Target: thioredoxin domain-containing protein from Clavulina sp. PMI_390 (possibly one domain of it): MSVQVEPIEDFNQYKELVDSGDTIVLAFCIPVTPEASRLLSILTREADRANSHGAEVKLFEVDPFRLKEIADDCNVKRTPAVVAFKDCKESGRVTGFNPQEIEEMMRKLY
Starting binder, a nanobody numbered sequentially along the chain: QVQLVESGGGLVQAGGSLRLSCAASGFTSIYPTVWWYRQAPGKEREWVAAILIPIGKTWYADSVKGRFTISRDNAKNTVYLQMNSLKPEDTAVYYCNVDLLLDDDRFIDYWGQGTQVTVSA

Backbone model:
């Protein structure tokens, strides 16, 4: 029922996802922190809303320190951050923990 | 109103197992995160496991990974912490924490009263 959140494990996986044409939302956060769990709670709620309207949003988690080359490729300089891709190109981003901006960004996906 | 009741603590010998329960009622959101924390005498409280509901994503502290398993029984609105291969250093009061996302995007923490786990050598 609810959308799943998968960790990204390496750069090749990340490029395949971005190049897939799927609607992808990347959550850049330090894993296993209250901030990360709160970010994922907001994102899961918003992705479920989007998917209830027919979007096919897929959520992924990125550890920006373990996977610095992904953070660099995405130009993520501060965490937490959220970057969305649709049709093989970036469709939005939010830097910092900002639920309202996340809601606005996610609404553009459906 | 969210209410949390922990249970399942006790005294066990090293190598033994216990299952803690956190029974919750009054959830108004479907996106809470449930954490288990522990605090040993003279030490700071530390997290040990978490589960993001409803997606079932779980996290574990390195010190318990492979030995502890967090799970949920949706029908009973209860979260469990299965603790296997217990060690004396696991001795602590274990607390259940619910981090609840509200409709207005605020988060509110609820804590249980704690349940004592004692692991003898």
């Amino acid at each position: 029922m609810s959308v799943q959140v998968e960790p990204i494990e390496d750069f090749n996986q990340y490029k395949e996802l971005v190049d897939s044409g799927d609607t992808i939302v990347l959550a850049f956060c330090i894993p296993v922190t209250p901030e990360a769990s709160r970010l994922l709670s907001i994102l899961t709620r918003e992705a479920d809303r989007a998917n209830s309207h027919g979007a096919e949003v897929k959520l992924f988690e990125v550890d920006p320190f373990r996977l610095k080359e992904i953070a660099d490729d995405c130009n993520v300089k501060r965490t937490p951050a959220v970057v969305a891709f649709k049709d093989c190109k970036e469709s939005g981003r939010v830097t910092g923990f900002n639920p309202q901006e996340i809601e606005e960004m996610m609404r553009k996906l459906y | 109103q969210v209410q949390l009741v922990e249970s399942g603590g006790g005294l066990v010998q090293a190598g033994g197992s216990l299952r803690l329960s956190c029974a919750a009622s009054g959830f108004t959101s479907i996106y809470p995160t449930v954490w288990w924390y522990r605090q040993a005498p003279g030490k700071e409280r530390e997290w040990v496991a978490a589960i993001l509901i409803p997606i079932g994503k779980t996290w574990y502290a390195d010190s318990v990974k492979g030995r502890f398993t967090i799970s949920r029984d949706n029908a009973k609105n209860t979260v469990y912490l299965q603790m296997n291969s217990l060690k004396p250093e696991d001795t602590a009061v274990y607390y259940c924490n619910v981090d609840l996302l509200l409709d207005d995007d605020r988060f509110i923490d609820y804590w249980g009263q704690g349940t004592q786990v004692t692991v003898s050598a």
Every structure and outcome below is computed, not measured: the effect of each sequence change is inferred from how a structure prediction model scores the interface, and whether any of these designs really binds is unknown.

In the first round, three substitutions go in together: Tyr31 to Phe in CDR1, and Leu101 to Val and Leu102 to Gly in CDR3. Tyr31 packs against the target's Thr44 and Arg45, hydrogen-bonds to Asp48, and makes a backbone hydrogen bond to Ser41. Leu101 packs on Ser41, Ile42 and Arg45, while Leu102 only grazes Arg45. Can the loops do with less?

Prediction: the trio is expected to hurt, and badly. The model no longer settles on a dependable placement, so no new contacts can be read. A likely reason is the loss of side-chain bulk and of a polar group, though the round cannot say which substitution matters most. The working design is still the starting one.

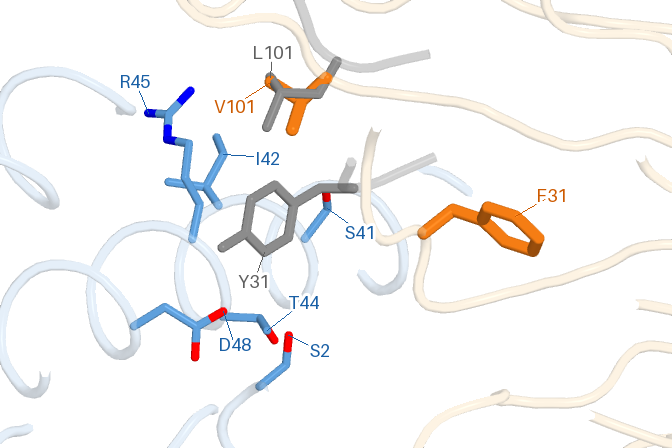
Tyr31 to Phe and Leu101 to Val, with the old side chains in gray, the new ones in orange and target residues including Ser41, Ile42, Arg45 and Asp48 in blue. These views use one predicted model apiece and draw its polar contacts as dashes; the description keeps to bonds found in a majority of the models.

What if Leu101, the CDR3 residue resting on the target's Ser41, Ile42 and Arg45, becomes larger and aromatic? This round makes one substitution, Leu101 to Tyr.

Prediction: damaging, by a wide margin. Again the placement is too uncertain to list contacts for the new side chain. Perhaps the bulkier, more polar Tyr suits the space beside Ile42 less well than Leu. The substitution is dropped.

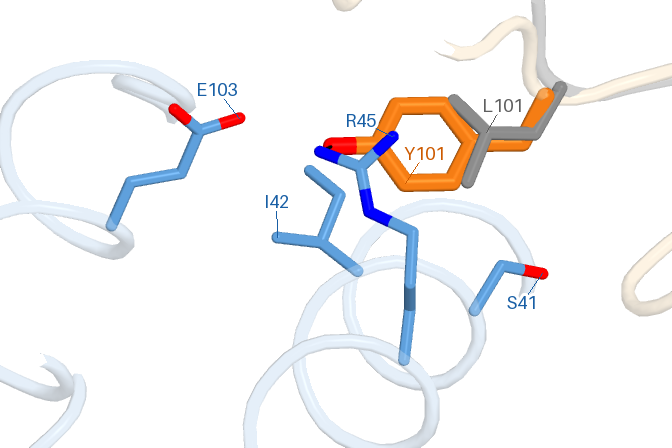
Leu101 to Tyr, near the target's Ser41, Ile42, Arg45 and Glu103.

Could CDR3 take two aromatics and a reversed charge? This round combines Leu101 to Phe, Asp103 to Phe and Asp105 to Lys. Leu101 has the contacts just described, and Asp103 scarcely meets Arg45. Asp105 forms a salt bridge with the target's Arg45 and packs on Pro99, but also sits close to Glu103, which carries the same charge.

Prediction: the combination underperforms the working design in silico. Phe101 keeps Ile42 and Arg45 but not Ser41, and Phe103 finds no lasting contact. Lys105 now pairs with Glu103 and packs on Pro99, Gln100 and Glu103. One plausible reading is that the new salt bridge does not make up for the lost one with Arg45, but the three changes cannot be separated. None is kept.

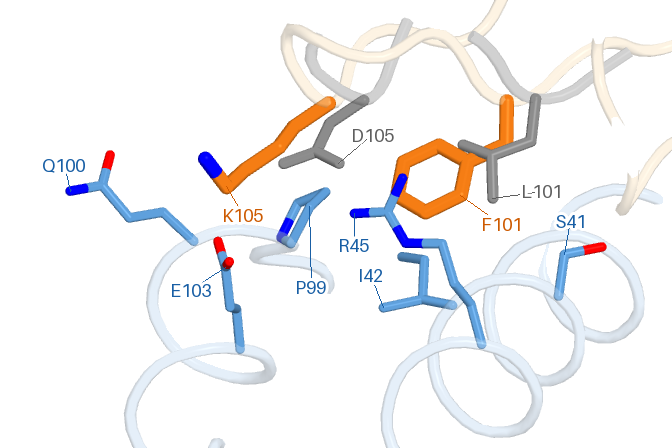
Leu101 to Phe and Asp105 to Lys, beside the target's Ile42, Arg45, Pro99, Gln100 and Glu103.

Phe107, also in CDR3, packs on the target's Arg38, Ser41, Ile42 and Phe97. Does it need its ring, or is any greasy side chain enough? The substitution is Phe107 to Leu.

Prediction: this ranks far lower than the working design. No reliable pose emerges, so the new contacts stay unknown. Leu is still hydrophobic, so the missing aromatic surface is a reasonable suspect. Phe107 stays.

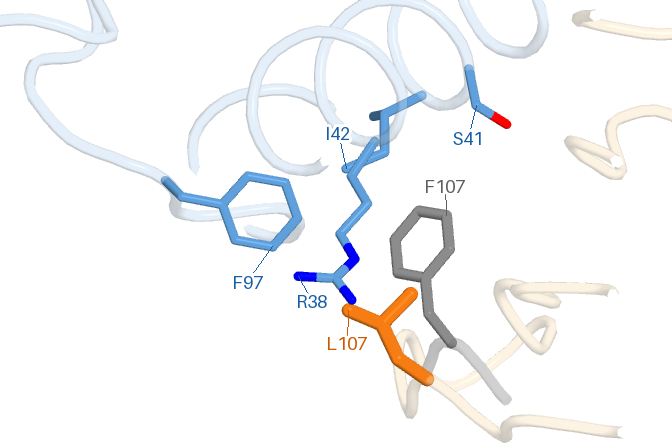
Phe107 to Leu, facing the target's Arg38, Ser41, Ile42 and Phe97.

And if the same residue, with the same neighbors, becomes polar? This round tries Phe107 to Gln.

Prediction: much worse binding than the working design, again without a trustworthy pose. Gln has neither the ring nor the greasy character of Phe, which probably fits poorly beside Ile42 and Phe97. The working design is unchanged.

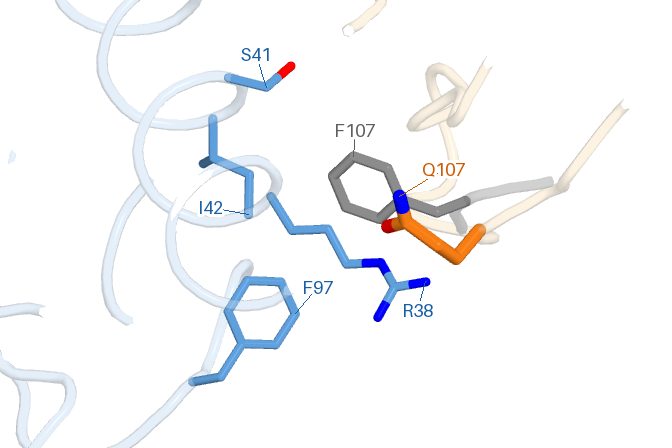
Phe107 to Gln, facing the target's Arg38, Ser41, Ile42 and Phe97.

Pro54 sits in CDR2 and just brushes the target's Ser2. How much depends on it? The substitution is Pro54 to Ala.

Prediction: tolerated, with a rank about level with the working design. Ala54 touches Ser2 as lightly as Pro did. Elsewhere, Thr33 trades its packing on Ser37 for a hydrogen bond to it, and Tyr31 loses its backbone hydrogen bond to Ser41. With so little contact at position 54, a small effect is unsurprising. Without a gain, the substitution is not carried forward.

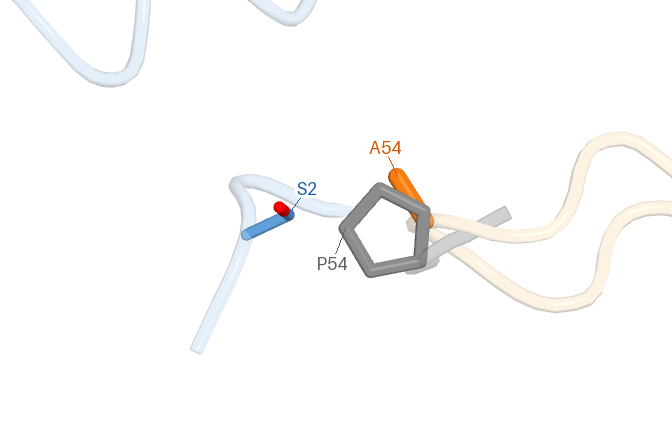
Pro54 to Ala, near the target's Ser2.

What happens when Tyr31 to Asp, Pro54 to Phe and Asp109 to Ile are combined? Tyr31 holds Thr44, Arg45 and Asp48 and makes its backbone bond to Ser41; Pro54 lightly meets Ser2; Asp109, in CDR3, forms a salt bridge with the target's Arg38.

Prediction: strongly damaging. Asp31 is left with a faint touch on Ser41, Phe54 gains nothing beyond Ser2, and Ile109 merely skims Arg38. The lost aromatic contact and the lost charge pairing may both contribute, but the round does not show how much each costs. All three are set aside.

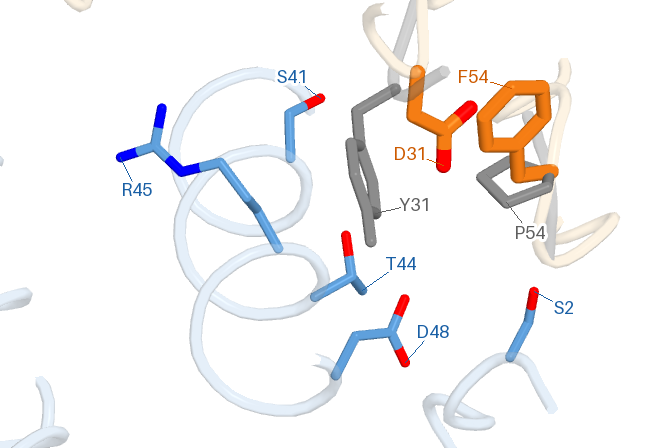
Tyr31 to Asp and Pro54 to Phe, with the target's Ser2, Ser41, Thr44, Arg45 and Asp48.

Thr33, in CDR1, packs on the target's Ser37. Would a greasier side chain of similar size serve there? The substitution is Thr33 to Ile.

Prediction: advantageous. Ile33 still packs on Ser37, but the whole pose shifts. Ile30 now packs on Ser41, Thr44 and Arg45, while Tyr31 gives up its packing on Thr44 and Arg45 and its backbone bond to Ser41. The added hydrophobic surface may favor this arrangement. Ile33 joins the working design.

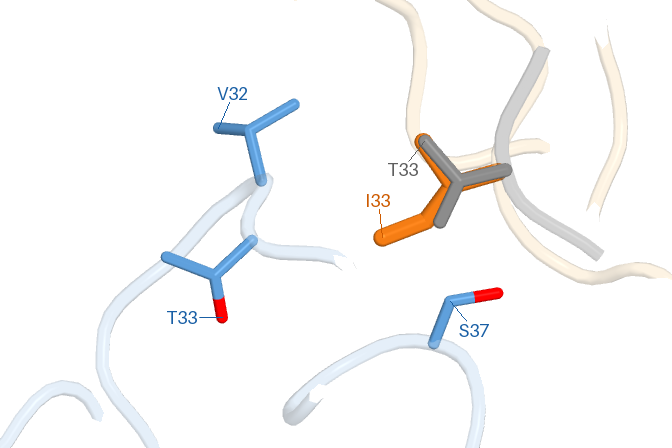
Thr33 to Ile, near the target's Val32, Thr33 and Ser37, with the old binder laid onto the new pose.

In this updated design, Asp105 still pairs with the target's Arg45 and still has Glu103 close by. What does reversing its charge do on its own? The substitution is Asp105 to Lys.

Prediction: this is expected to hurt a great deal, and the placement becomes unreliable. Putting a positive charge where Arg45 had a negative partner is the likely problem. Asp105 remains.

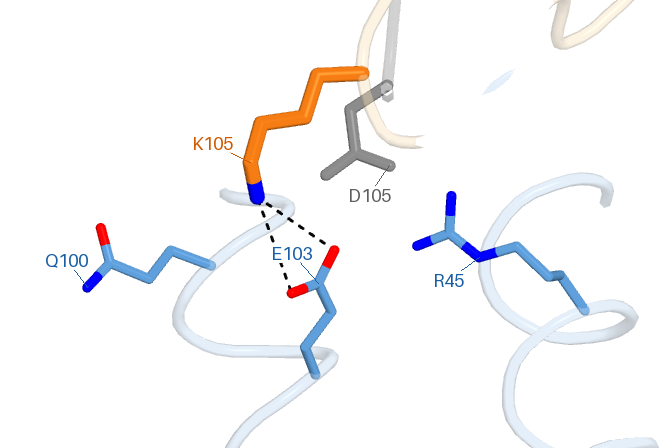
Asp105 to Lys, near the target's Arg45, Gln100 and Glu103.

What if the charge at 105 is removed instead? This round joins Asp105 to Asn with Pro32 to Lys in CDR1 and Asp109 to Asn in CDR3. Pro32 packs on the target's Ser37 and Leu40, Asp105 is placed as before, and Asp109 has no lasting contact in the current pose.

Prediction: the trio outperforms the working design in silico. Asn105 hydrogen-bonds to both Arg45 and Glu103 and packs on Pro99; Lys32 only skims Ser41; Asn109 still has no steady partner. The pose shifts again, so that Tyr31 regains Thr44, Arg45 and its hydrogen bond to Asp48, while Ile30 lets go of its contacts. A neutral Asn plausibly suits a spot between opposite charges, yet the gain belongs to the group. All three are carried forward.

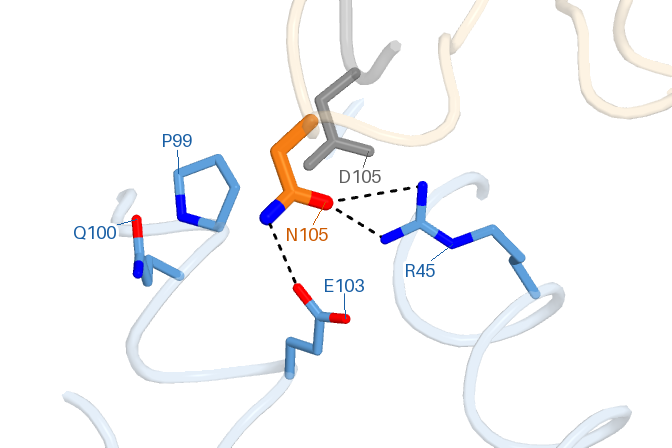
Asp105 to Asn, with the target's Arg45, Pro99, Gln100 and Glu103.

Pro54 now lightly touches both Ser2 and Thr44 of the target. Can a large aromatic make more of this edge? The substitution is Pro54 to Tyr.

Prediction: far worse binding than the working design. Tyr54 does pack on Gln4, and in the shifted pose Lys32 packs on Leu40, Ser41 and Thr44. But Tyr31 loses Thr44, Arg45 and Asp48. The new bulk may be gaining contact at the edge at the expense of a better one. Pro54 is retained.

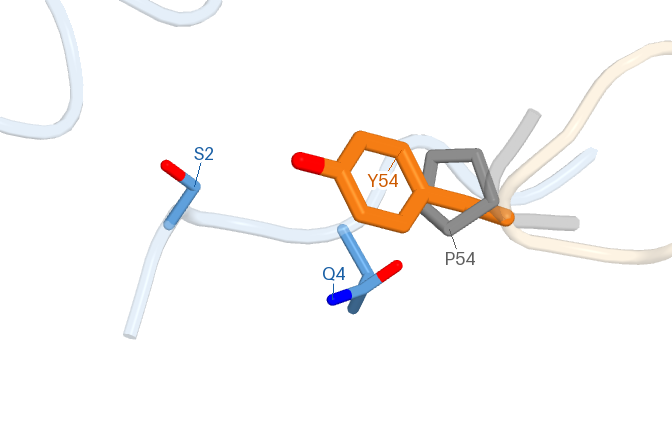
Pro54 to Tyr, near the target's Ser2 and Gln4, with the old binder laid onto the new pose.

Can CDR1 and CDR2 be reworked together? The substitutions are Tyr31 to Phe, Leu52 to Pro and Ile55 to Tyr. Tyr31 packs on the target's Thr44, Arg45 and Asp48 and hydrogen-bonds to Asp48; Leu52 packs on Leu40 and Ser41; Ile55 packs on Val5 and Thr44.

Prediction: the set ranks lower than the working design. Phe31 moves to Val5, Leu40, Ser41 and Thr44, with a backbone hydrogen bond to Ser41. Pro52 has no steady contact, and the Tyr55 side chain hydrogen-bonds to the backbone of Val3 and Gln4. Trp35 and Ala50 gain contact with Val32, but Lys57 loses its salt bridge with Glu61. That lost charge pairing may outweigh the gains, though no single substitution can be blamed. None is adopted.

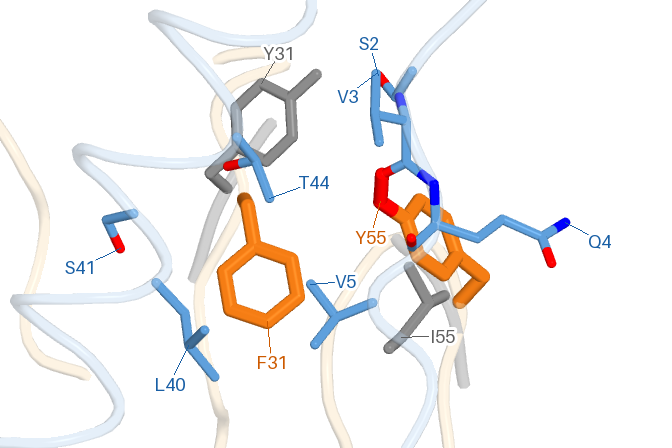
Tyr31 to Phe and Ile55 to Tyr, near target residues including Val3, Gln4, Val5, Leu40 and Ser41, with the old binder laid onto the new pose.

Tyr31, with its contacts to Thr44, Arg45 and Asp48, is now tested alone. How does a small, charged residue compare? The substitution is Tyr31 to Asp.

Prediction: damaging, and heavily so. Asp31 packs only on Arg45. Phe107 gains Phe97, but Asp103 loses a salt bridge with Arg49. The ring is gone, and a negative charge near the target's Asp48 is unlikely to help. Tyr31 stays.

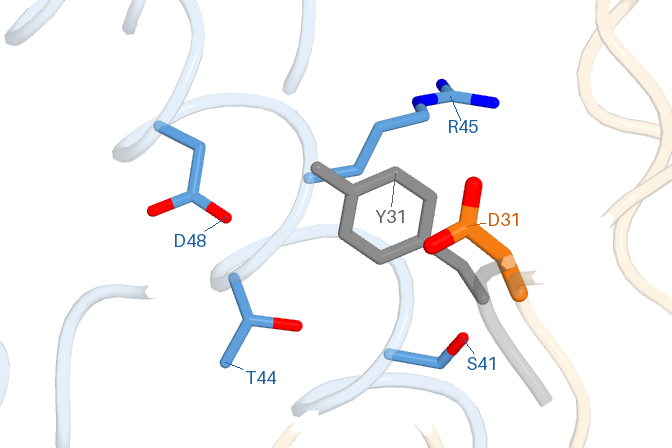
Tyr31 to Asp, near the target's Ser41, Thr44, Arg45 and Asp48.

Perhaps the charge is the only trouble? Tyr31 to Ser keeps a hydroxyl but removes the ring that packs on Thr44, Arg45 and Asp48.

Prediction: this too falls far below the working design. Ser31 barely reaches Ser41, and Lys57 loses its packing on Leu40. An uncharged replacement also fares badly, so the size and aromatic surface of Tyr probably matter. The substitution is not kept.

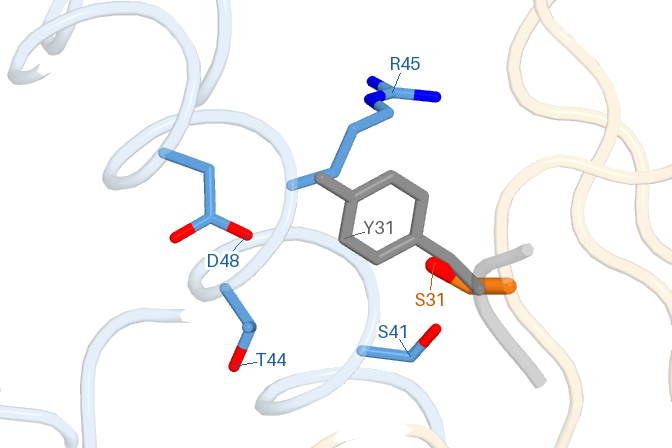
Tyr31 to Ser, near the target's Ser41, Thr44, Arg45 and Asp48.

Does a residue that never touches the target matter? Ile108, in CDR3, has no steady contact with it. The substitution is Ile108 to Thr.

Prediction: expected to help. Thr108 makes no target contact either, and the interface even loses Leu101's packing on Ser41 and Asp103's salt bridge with Arg49. The contacts do not explain this gain. Thr108 enters the working design.

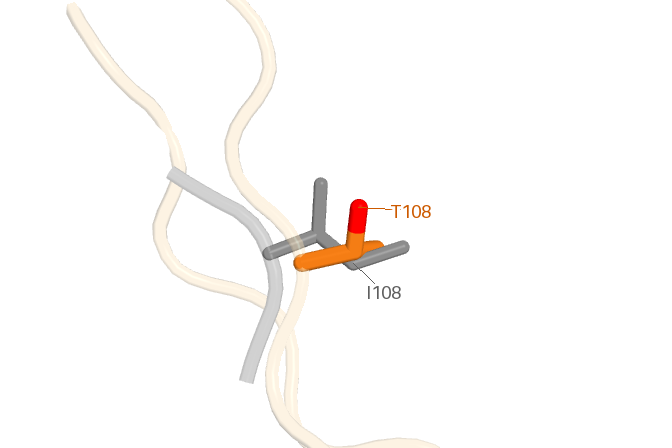
Ile108 to Thr, a position with no target residue close enough to be drawn.

Leu52, in CDR2, packs on the target's Leu40 and Ser41. Would a much larger aromatic cover more? The substitution is Leu52 to Trp.

Prediction: strongly damaging. Trp52 keeps Leu40 but not Ser41. Trp35 gains Thr33 and Leu101 gains Ser41, while Ile33 loses Arg38, Lys57 loses Leu40 and Trp59 loses Ser37. Trp is probably too large here to leave its neighbors undisturbed. Leu52 stays.

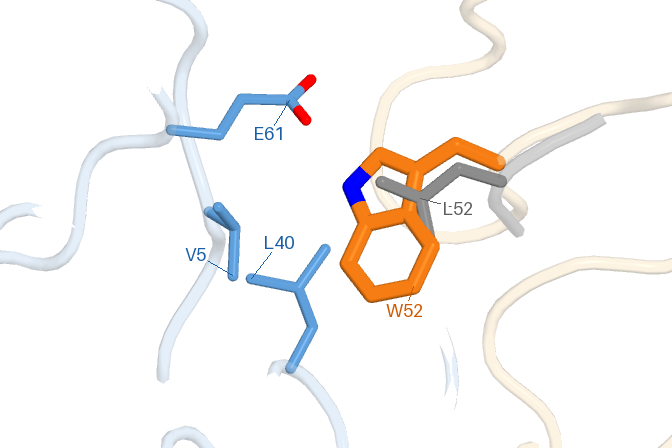
Leu52 to Trp, near the target's Val5, Leu40 and Glu61, with the old binder laid onto the new pose.

The best design overall is therefore the one carrying Pro32 to Lys, Thr33 to Ile, Asp105 to Asn, Ile108 to Thr and Asp109 to Asn. It outperforms the starting design in silico by a wide margin, with a confidently modelled interface.

Final design: QVQLVESGGGLVQAGGSLRLSCAASGFTSIYKIVWWYRQAPGKEREWVAAILIPIGKTWYADSVKGRFTISRDNAKNTVYLQMNSLKPEDTAVYYCNVDLLLDDNRFTNYWGQGTQVTVSA

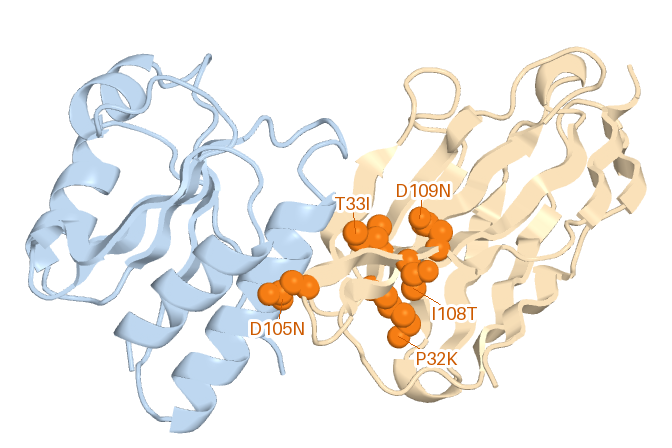
The whole final complex, with the target in pale blue, the binder in pale orange and the side chains that differ from the start as orange spheres.

What does this target want from a binder? The predictions favor a hydrophobic and aromatic core with well-matched polar contacts around it. At 107, Phe sits against Arg38, Ile42 and Phe97, and neither Leu nor Gln replaces it. At 31, Tyr serves Thr44, Arg45 and Asp48; Asp and Ser each fail alone, while Phe has been tried only in company. Medium-sized greasy residues are favored at 33 (Ile), 52 (Leu) and 101 (Leu): Trp at 52 and Tyr at 101 are both predicted to be damaging.

Charge needs care around Arg45 and Glu103. Asn at 105 meets both in the best design, though its benefit is not isolated, whereas Lys there is damaging by itself. Asp99 with Arg38 and Lys57 with Glu61 are salt bridges worth keeping on chemical grounds, though neither binder residue has been varied. At 54 a small side chain is the safer choice: Ala is tolerated, Tyr is not. Finally, Thr108 is a reminder that a position away from the interface can change the prediction for reasons the contacts do not reveal.